Designing a nanobody against a YadA-like head domain protein

The target is a trimeric autotransporter adhesin YadA-like head domain-containing protein from Nostocales, possibly a single domain of it: MIISDLSHLDILSEDDAILGSAGATVSTNATASGDYTQTKAVTKSFALPLGNNGSLAIGIGYAQASAVDSQDASAVTSVSGSANGDINFVIGKNYSTDNGPRARAGGVVLAVGIDIPG

The starting nanobody, numbered sequentially along its chain, is: QVQLQESGGGLVQAGGSLRLSCAASGQTDGISIMGWFRQAPGKEREFVALIAFFIDKTYYADSVQGRFTISRDNAETTVYLQMNSLKPEDTAVYYCAAVDLYTDYDSPGFDYWGQGTQVTVSS

Computed backbone of the complex, before any changes:
Amino acid sequence: MIISDLSHLDILSEDDAILGSAGATVSTNATASGDYTQTKAVTKSFALPLGNNGSLAIGIGYAQASAVDSQDASAVTSVSGSANGDINFVIGKNYSTDNGPRARAGGVVLAVGIDIPG
Amino acid sequence: QVQLQESGGGLVQAGGSLRLSCAASGQTDGISIMGWFRQAPGKEREFVALIAFFIDKTYYADSVQGRFTISRDNAETTVYLQMNSLKPEDTAVYYCAAVDLYTDYDSPGFDYWGQGTQVTVSS
């Protein structure tokens, strides 16, 4: 008999930041509870020089949670970001579904900071 | 897994134009950013342009601003680099690169890279 963990709390979180003349910070969290769970929380950030002392900072993040339980499945994600520079842009999208024995959640975040050349 | 295939490079006279293409294939649903980098002989690879799919915003290195335009095809995960007013300094191997939101980010930077396509601008 192969026995998998039939009920547990599964939590995964990540933070990432790039700091400089322009900056970006992103955070992701995924939580799932139930008989069978999956979580993923990923972040990445990087900076690209634009020339003339300008820079572009980018942070991205992705979170996913899913659970199956005969009685009470739970899945939650949260994503957040911030950006710093002459021009800043942050956007995130989240979704969730709860369909009795199944729960799913996901989110994506993008943070962009720009220090304009010149 | 994602594969990137560049095309469109070649030899062109200074002042001319070229259009590069980069087609992504495989499991492309997670691709969020695609961009172009270039490397001249004996130089470090440098950023050229990128497009963030999530918001359809484009960003350029200062050396190509106003001359190069990055765009994408909505139906396929394909990006283009329209290069106008080419200069001998633009001579390099041009690489396509992509960031995948669904990939484990243990690696810094861009997750996938193409094989490169040569652009040569003669004076």

All structures and binding outcomes here are computed predictions, not laboratory measurements.

Q: The starting nanobody is the first template. What does F110Y in its CDR3 do?

A: Predicted affinity falls sharply. In the template, Phe110 rests against target Phe46. The added hydroxyl may be hard to accommodate in this nonpolar contact, but the mutant cannot be placed reliably, so the cause is uncertain.

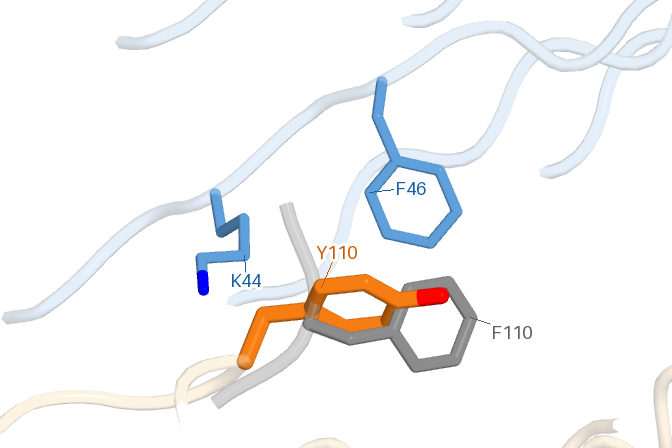
F110Y with target Lys44 and Phe46; close-ups show old side chains in gray, new ones in orange and target residues in blue. Only one of the repeated predictions is pictured each time, with dashes for its possible hydrogen bonds; the text follows the consensus of the predictions, so the two can differ.

Q: What follows from T103S in CDR3?

A: Predicted binding is greatly reduced. Thr103 only grazes target Lys40, and serine grazes target Lys44 instead. Elsewhere, binder Tyr102 loses its backbone hydrogen bond to target Lys40, while binder Leu101 and Asp62 leave target Tyr62 and Pro117, respectively. The effect may be indirect, through loop shape.

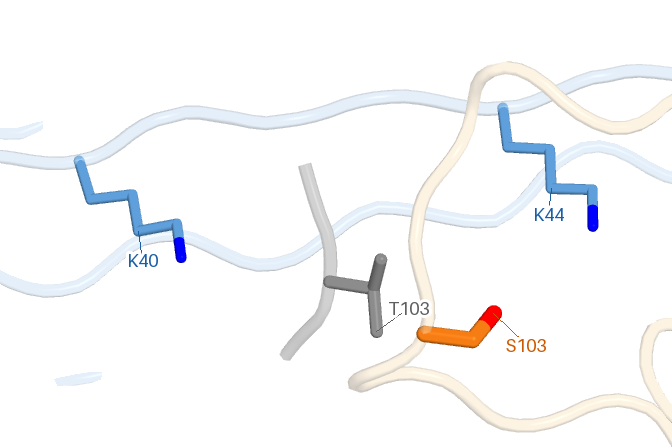
T103S with target Lys40 and Lys44.

Q: How do F54M and Y59T in CDR2 fare with L101F and P108A in CDR3?

A: They are predicted to weaken binding severely. In the template, Phe54 meets target Val108 and Leu110, Tyr59 covers target Leu56, Val112 and Ile114, and Leu101 meets target Ile60 and Tyr62. Pro108 has no stable contact. Disturbing three hydrophobic contacts may be too much, but no dependable pose emerges and no single replacement can be blamed.

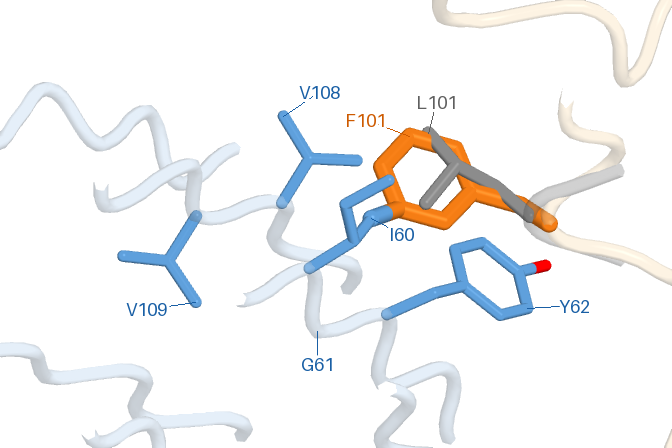
L101F with target Ile60, Tyr62 and Val108.

Q: What about S32V and I33R in CDR1?

A: Predicted affinity drops steeply. Ile33 lies against target Ile60, which binder Ser32 only brushes. Arginine would bring a charge to a greasy surface, a plausible cost, though the mutant's position is uncertain and valine may contribute.

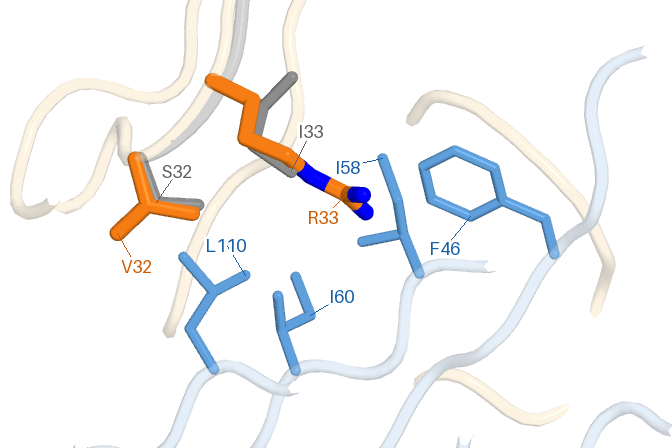
I33R and S32V with target Phe46, Ile58 and Ile60.

Q: What happens with F54W in CDR2 and Y102F in CDR3?

A: Predicted binding is improved, and this mutant becomes the template. Trp54 keeps the contact with target Val108 but loses Leu110. Phe102 stays against target Tyr62, without the backbone hydrogen bond to Lys40. These losses do not explain the gain, and neither replacement is tested alone.

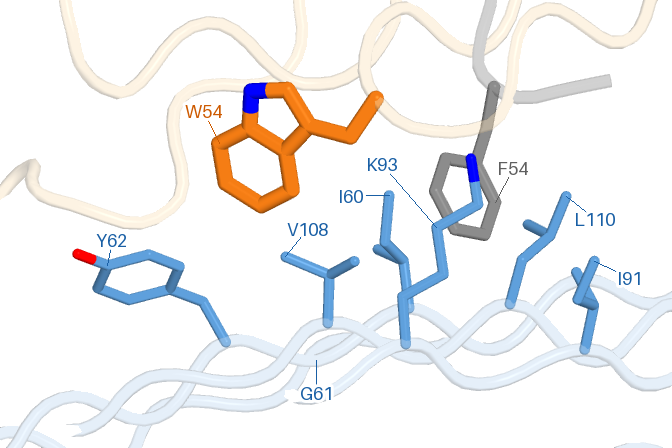
F54W with target Ile60, Tyr62, Val108 and Leu110.

Q: How does the template respond to S32Q and I33V in CDR1, plus F102T and G109W in CDR3?

A: Predicted affinity falls a long way. In this template, Ile33 touches target Phe46 and Ile60, and Phe102 touches target Tyr62. Ser32 skims target Ile60, and Gly109 skims target Lys44 and Phe46. Smaller side chains at 33 and 102 could lose packing, and tryptophan could crowd the interface, but without a trustworthy pose these remain guesses.

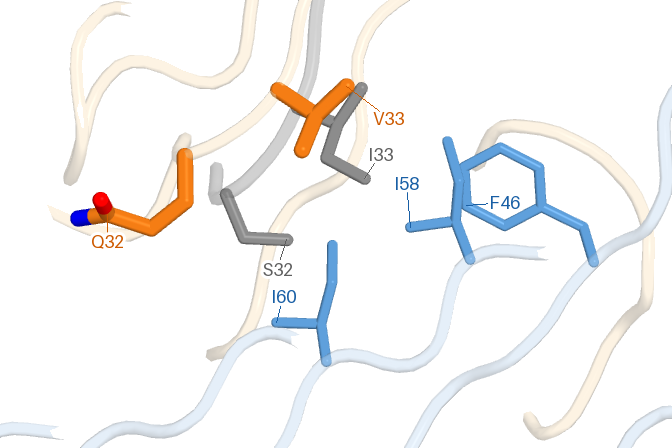
I33V and S32Q with target Phe46, Ile58 and Ile60.

Q: What does I55Q in CDR2 do?

A: Predicted binding is essentially unchanged, so the template keeps isoleucine. Ile55 contacts target Phe89, Ile91 and Leu110, whereas glutamine retains only Ile91. Full hydrophobic coverage from this position seems dispensable.

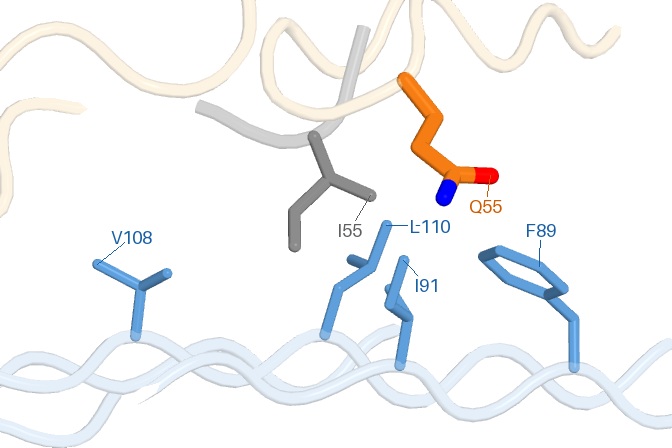
I55Q with target Phe89, Ile91 and Leu110.

Q: What comes of T103D in CDR3?

A: It is predicted to strengthen binding and is carried forward. Neither threonine nor aspartate holds a lasting target contact here. Binder Ser32 settles against target Ile60, while binder Leu50 leaves target Ile58. Aspartate might suit the nearby target Lys40 and Lys44 electrostatically, or alter the loop in a way serine does not, but no salt bridge from it appears.

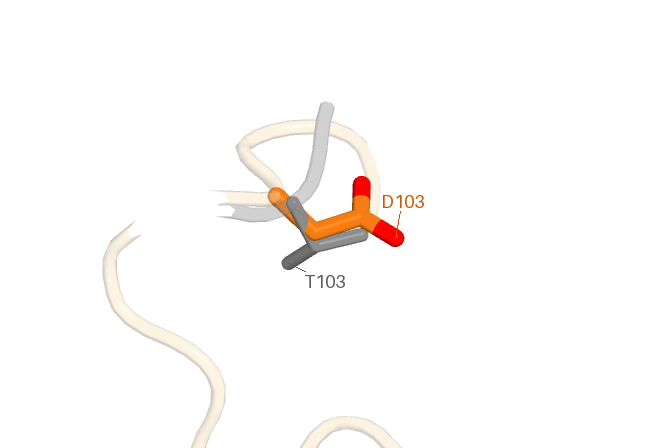
T103D, with no target residue close enough to be drawn.

Q: What is the effect of A52I, W54L and T58P in CDR2 with F102N in CDR3?

A: Predicted affinity rises, and all four enter the template. Ile52 keeps alanine's contact with target Leu110 and also reaches Ile58. Leu54 exchanges tryptophan's contacts with target Ile60 and Tyr62 for Leu110, retaining Val108. Asn102 hydrogen-bonds to target Lys40, where phenylalanine leaned on Lys40 and Tyr62. Position 58 makes no steady contact either way.

Elsewhere, binder Leu50 gains target Leu56 and Ile58, and binder Asp100 gains a backbone hydrogen bond to target Lys44, while CDR1 loses contacts with target Ile58 and Ile60. Aliphatic side chains on the hydrophobic strands and a polar partner for lysine plausibly help, but the credit belongs to the set.

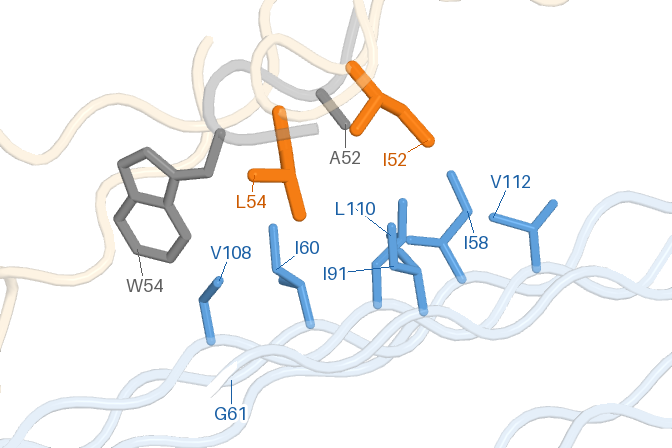
W54L and A52I with target Ile58, Ile60, Val108 and Leu110.

Q: How does P108E in CDR3 fare?

A: Predicted affinity holds about level, and proline stays. Pro108 has no persistent contact, and glutamate only brushes target Ser45 and Phe46, apparently too lightly to matter.

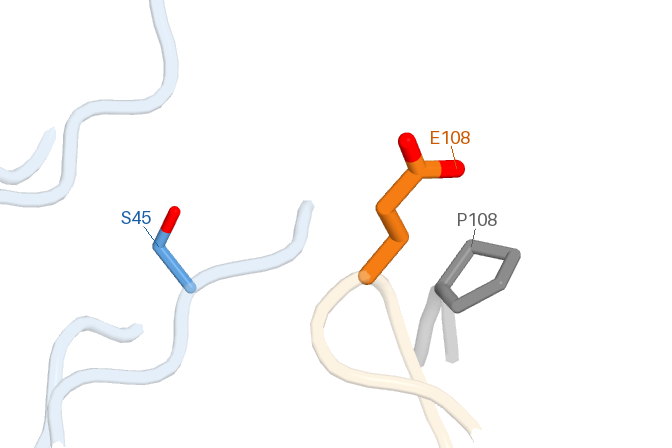
P108E with target Ser45.

Q: What follows from D100S in CDR3?

A: Predicted binding hardly changes, and the template keeps aspartate. Both residues make a backbone hydrogen bond to target Lys44, which may explain why the side chain matters little. Binder Asn102 loses its hydrogen bond to target Lys40 at no evident cost.

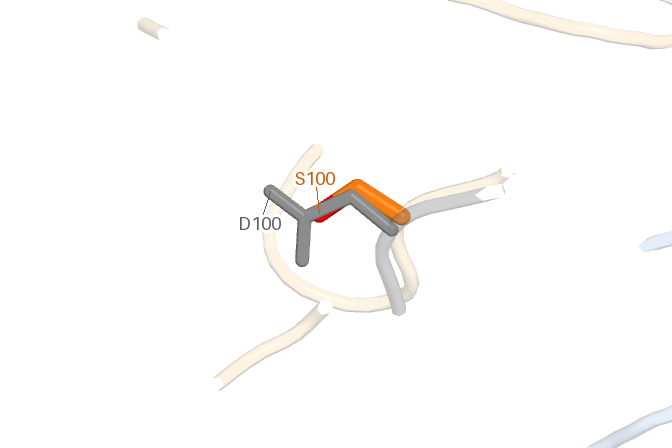
D100S, with no target residue close enough to be drawn.

Q: What do Y59L in CDR2 and D111T in CDR3 do?

A: The pair is predicted to weaken binding greatly. Leu59 retains target Leu56 but loses tyrosine's reach to Val112 and Ile114. Thr111 cannot form aspartate's salt bridge with target Lys44. Binder Leu50 and Ile52 also lose packing, and binder Asp62 loses its hydrogen bond to target Asn52, though binder Ile55 gains target Ile91. Either replacement could drive the decline.

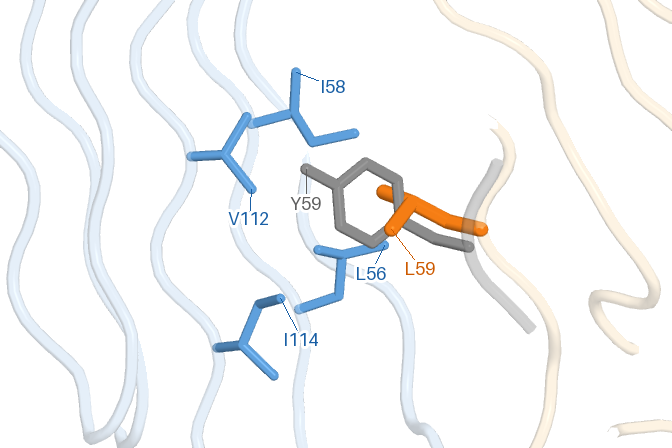
Y59L with target Leu56, Val112 and Ile114.

Q: What about I55F in CDR2 with L101I in CDR3?

A: Predicted binding is much reduced. Phe55 keeps target Leu110 but trades Phe89 for Ile91 and Lys93. Ile101 keeps target Ile60 but trades Lys44 for Val42. Binder Phe110 gains target Leu48, yet binder Leu50 and Tyr59 leave target Leu56, and binder Ile52 leaves target Ile58. The new shapes may unseat CDR2, though their effects cannot be separated.

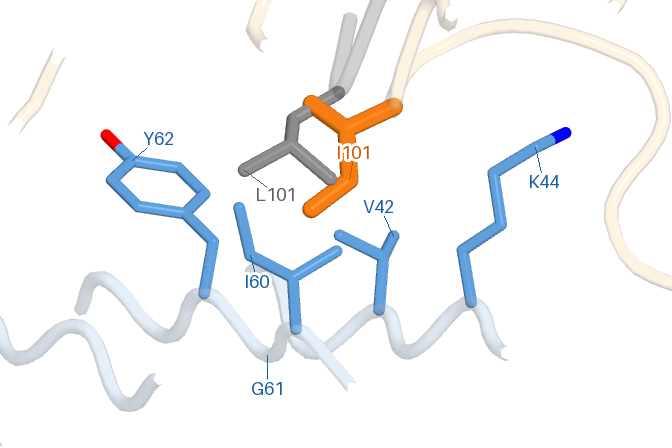
L101I with target Val42, Lys44 and Ile60.

Q: What happens with S32I in CDR1 and L101V in CDR3?

A: Predicted affinity falls markedly. Ile32 presses on target Ile60 more than serine does, while the shorter Val101 leaves target Lys44 and Ile60 for Val108. Binder Ile33 shifts from target Phe46 to Ile58, binder Leu54 loses target Val108, and binder Asn102 loses its hydrogen bond. Leucine may fit position 101 best, but it is never replaced alone.

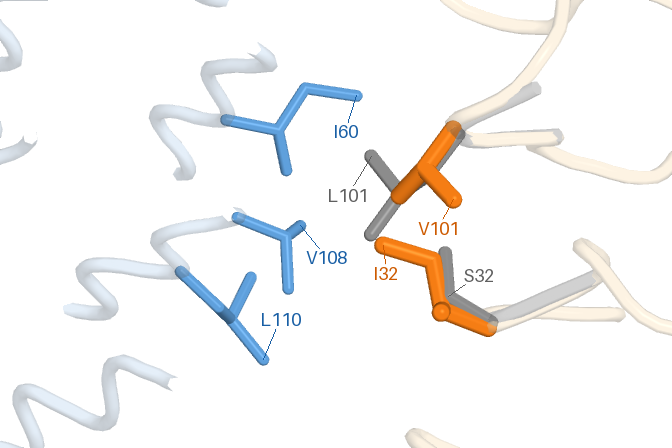
L101V and S32I with target Ile60, Val108 and Leu110.

Q: What does G109A in CDR3 do?

A: Predicted binding stays about the same, and glycine is retained. Alanine turns a glancing contact with target Phe46 into a closer one, and binder Leu50 also reaches that ring. A methyl group seems to fit without a clear benefit.

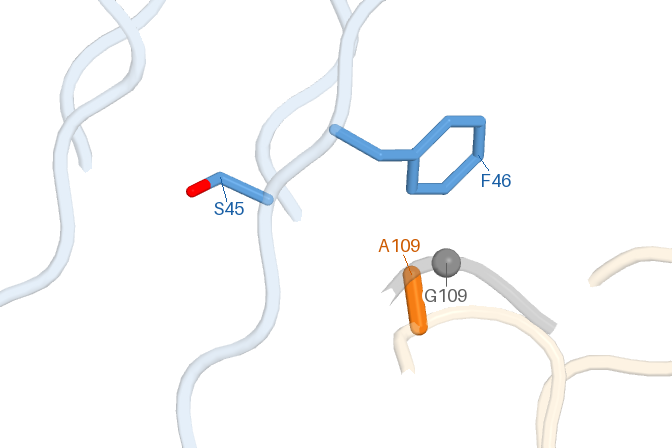
G109A with target Ser45 and Phe46.

The best design carries A52I, F54L, T58P, Y102N and T103D relative to the start. Its modelled interface is confident and its predicted binding is far stronger: QVQLQESGGGLVQAGGSLRLSCAASGQTDGISIMGWFRQAPGKEREFVALIIFLIDKPYYADSVQGRFTISRDNAETTVYLQMNSLKPEDTAVYYCAAVDLNDDYDSPGFDYWGQGTQVTVSS

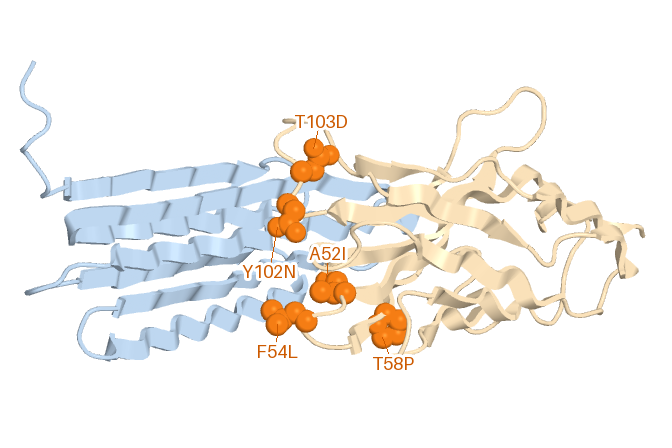
The final complex, with the target pale blue, the binder pale orange and side chains that differ from the start as orange spheres.

The predictions favor broad hydrophobic coverage of this target's strands. Binder Ile33, Val99 and Phe110 surround target Phe46, and framework Phe37 and Phe47 cover target Leu48. In CDR2, aliphatic Leu50, Ile52 and Leu54 span target Leu56, Ile58, Val108 and Leu110, while aromatic Tyr59 reaches target Leu56, Val112 and Ile114. Binder Leu101 meets target Ile60 and Lys44.

Polar partners complete the modelled interface. Binder Asp111 pairs with target Lys44, binder Asn102 hydrogen-bonds to target Lys40, and binder Asp62 bonds to target Asn52 and the backbone of target Leu50. Aspartate is favored at binder position 103 despite making no steady contact.

On the binder, the predictions argue most directly against Tyr110 and Ser103. Evidence from combined replacements also cautions against a charge at 33, a smaller side chain at 59, reshaping Leu101 or removing the acid at 111. Gln55, Ser100, Glu108 and Ala109 are each tolerated, with no predicted gain.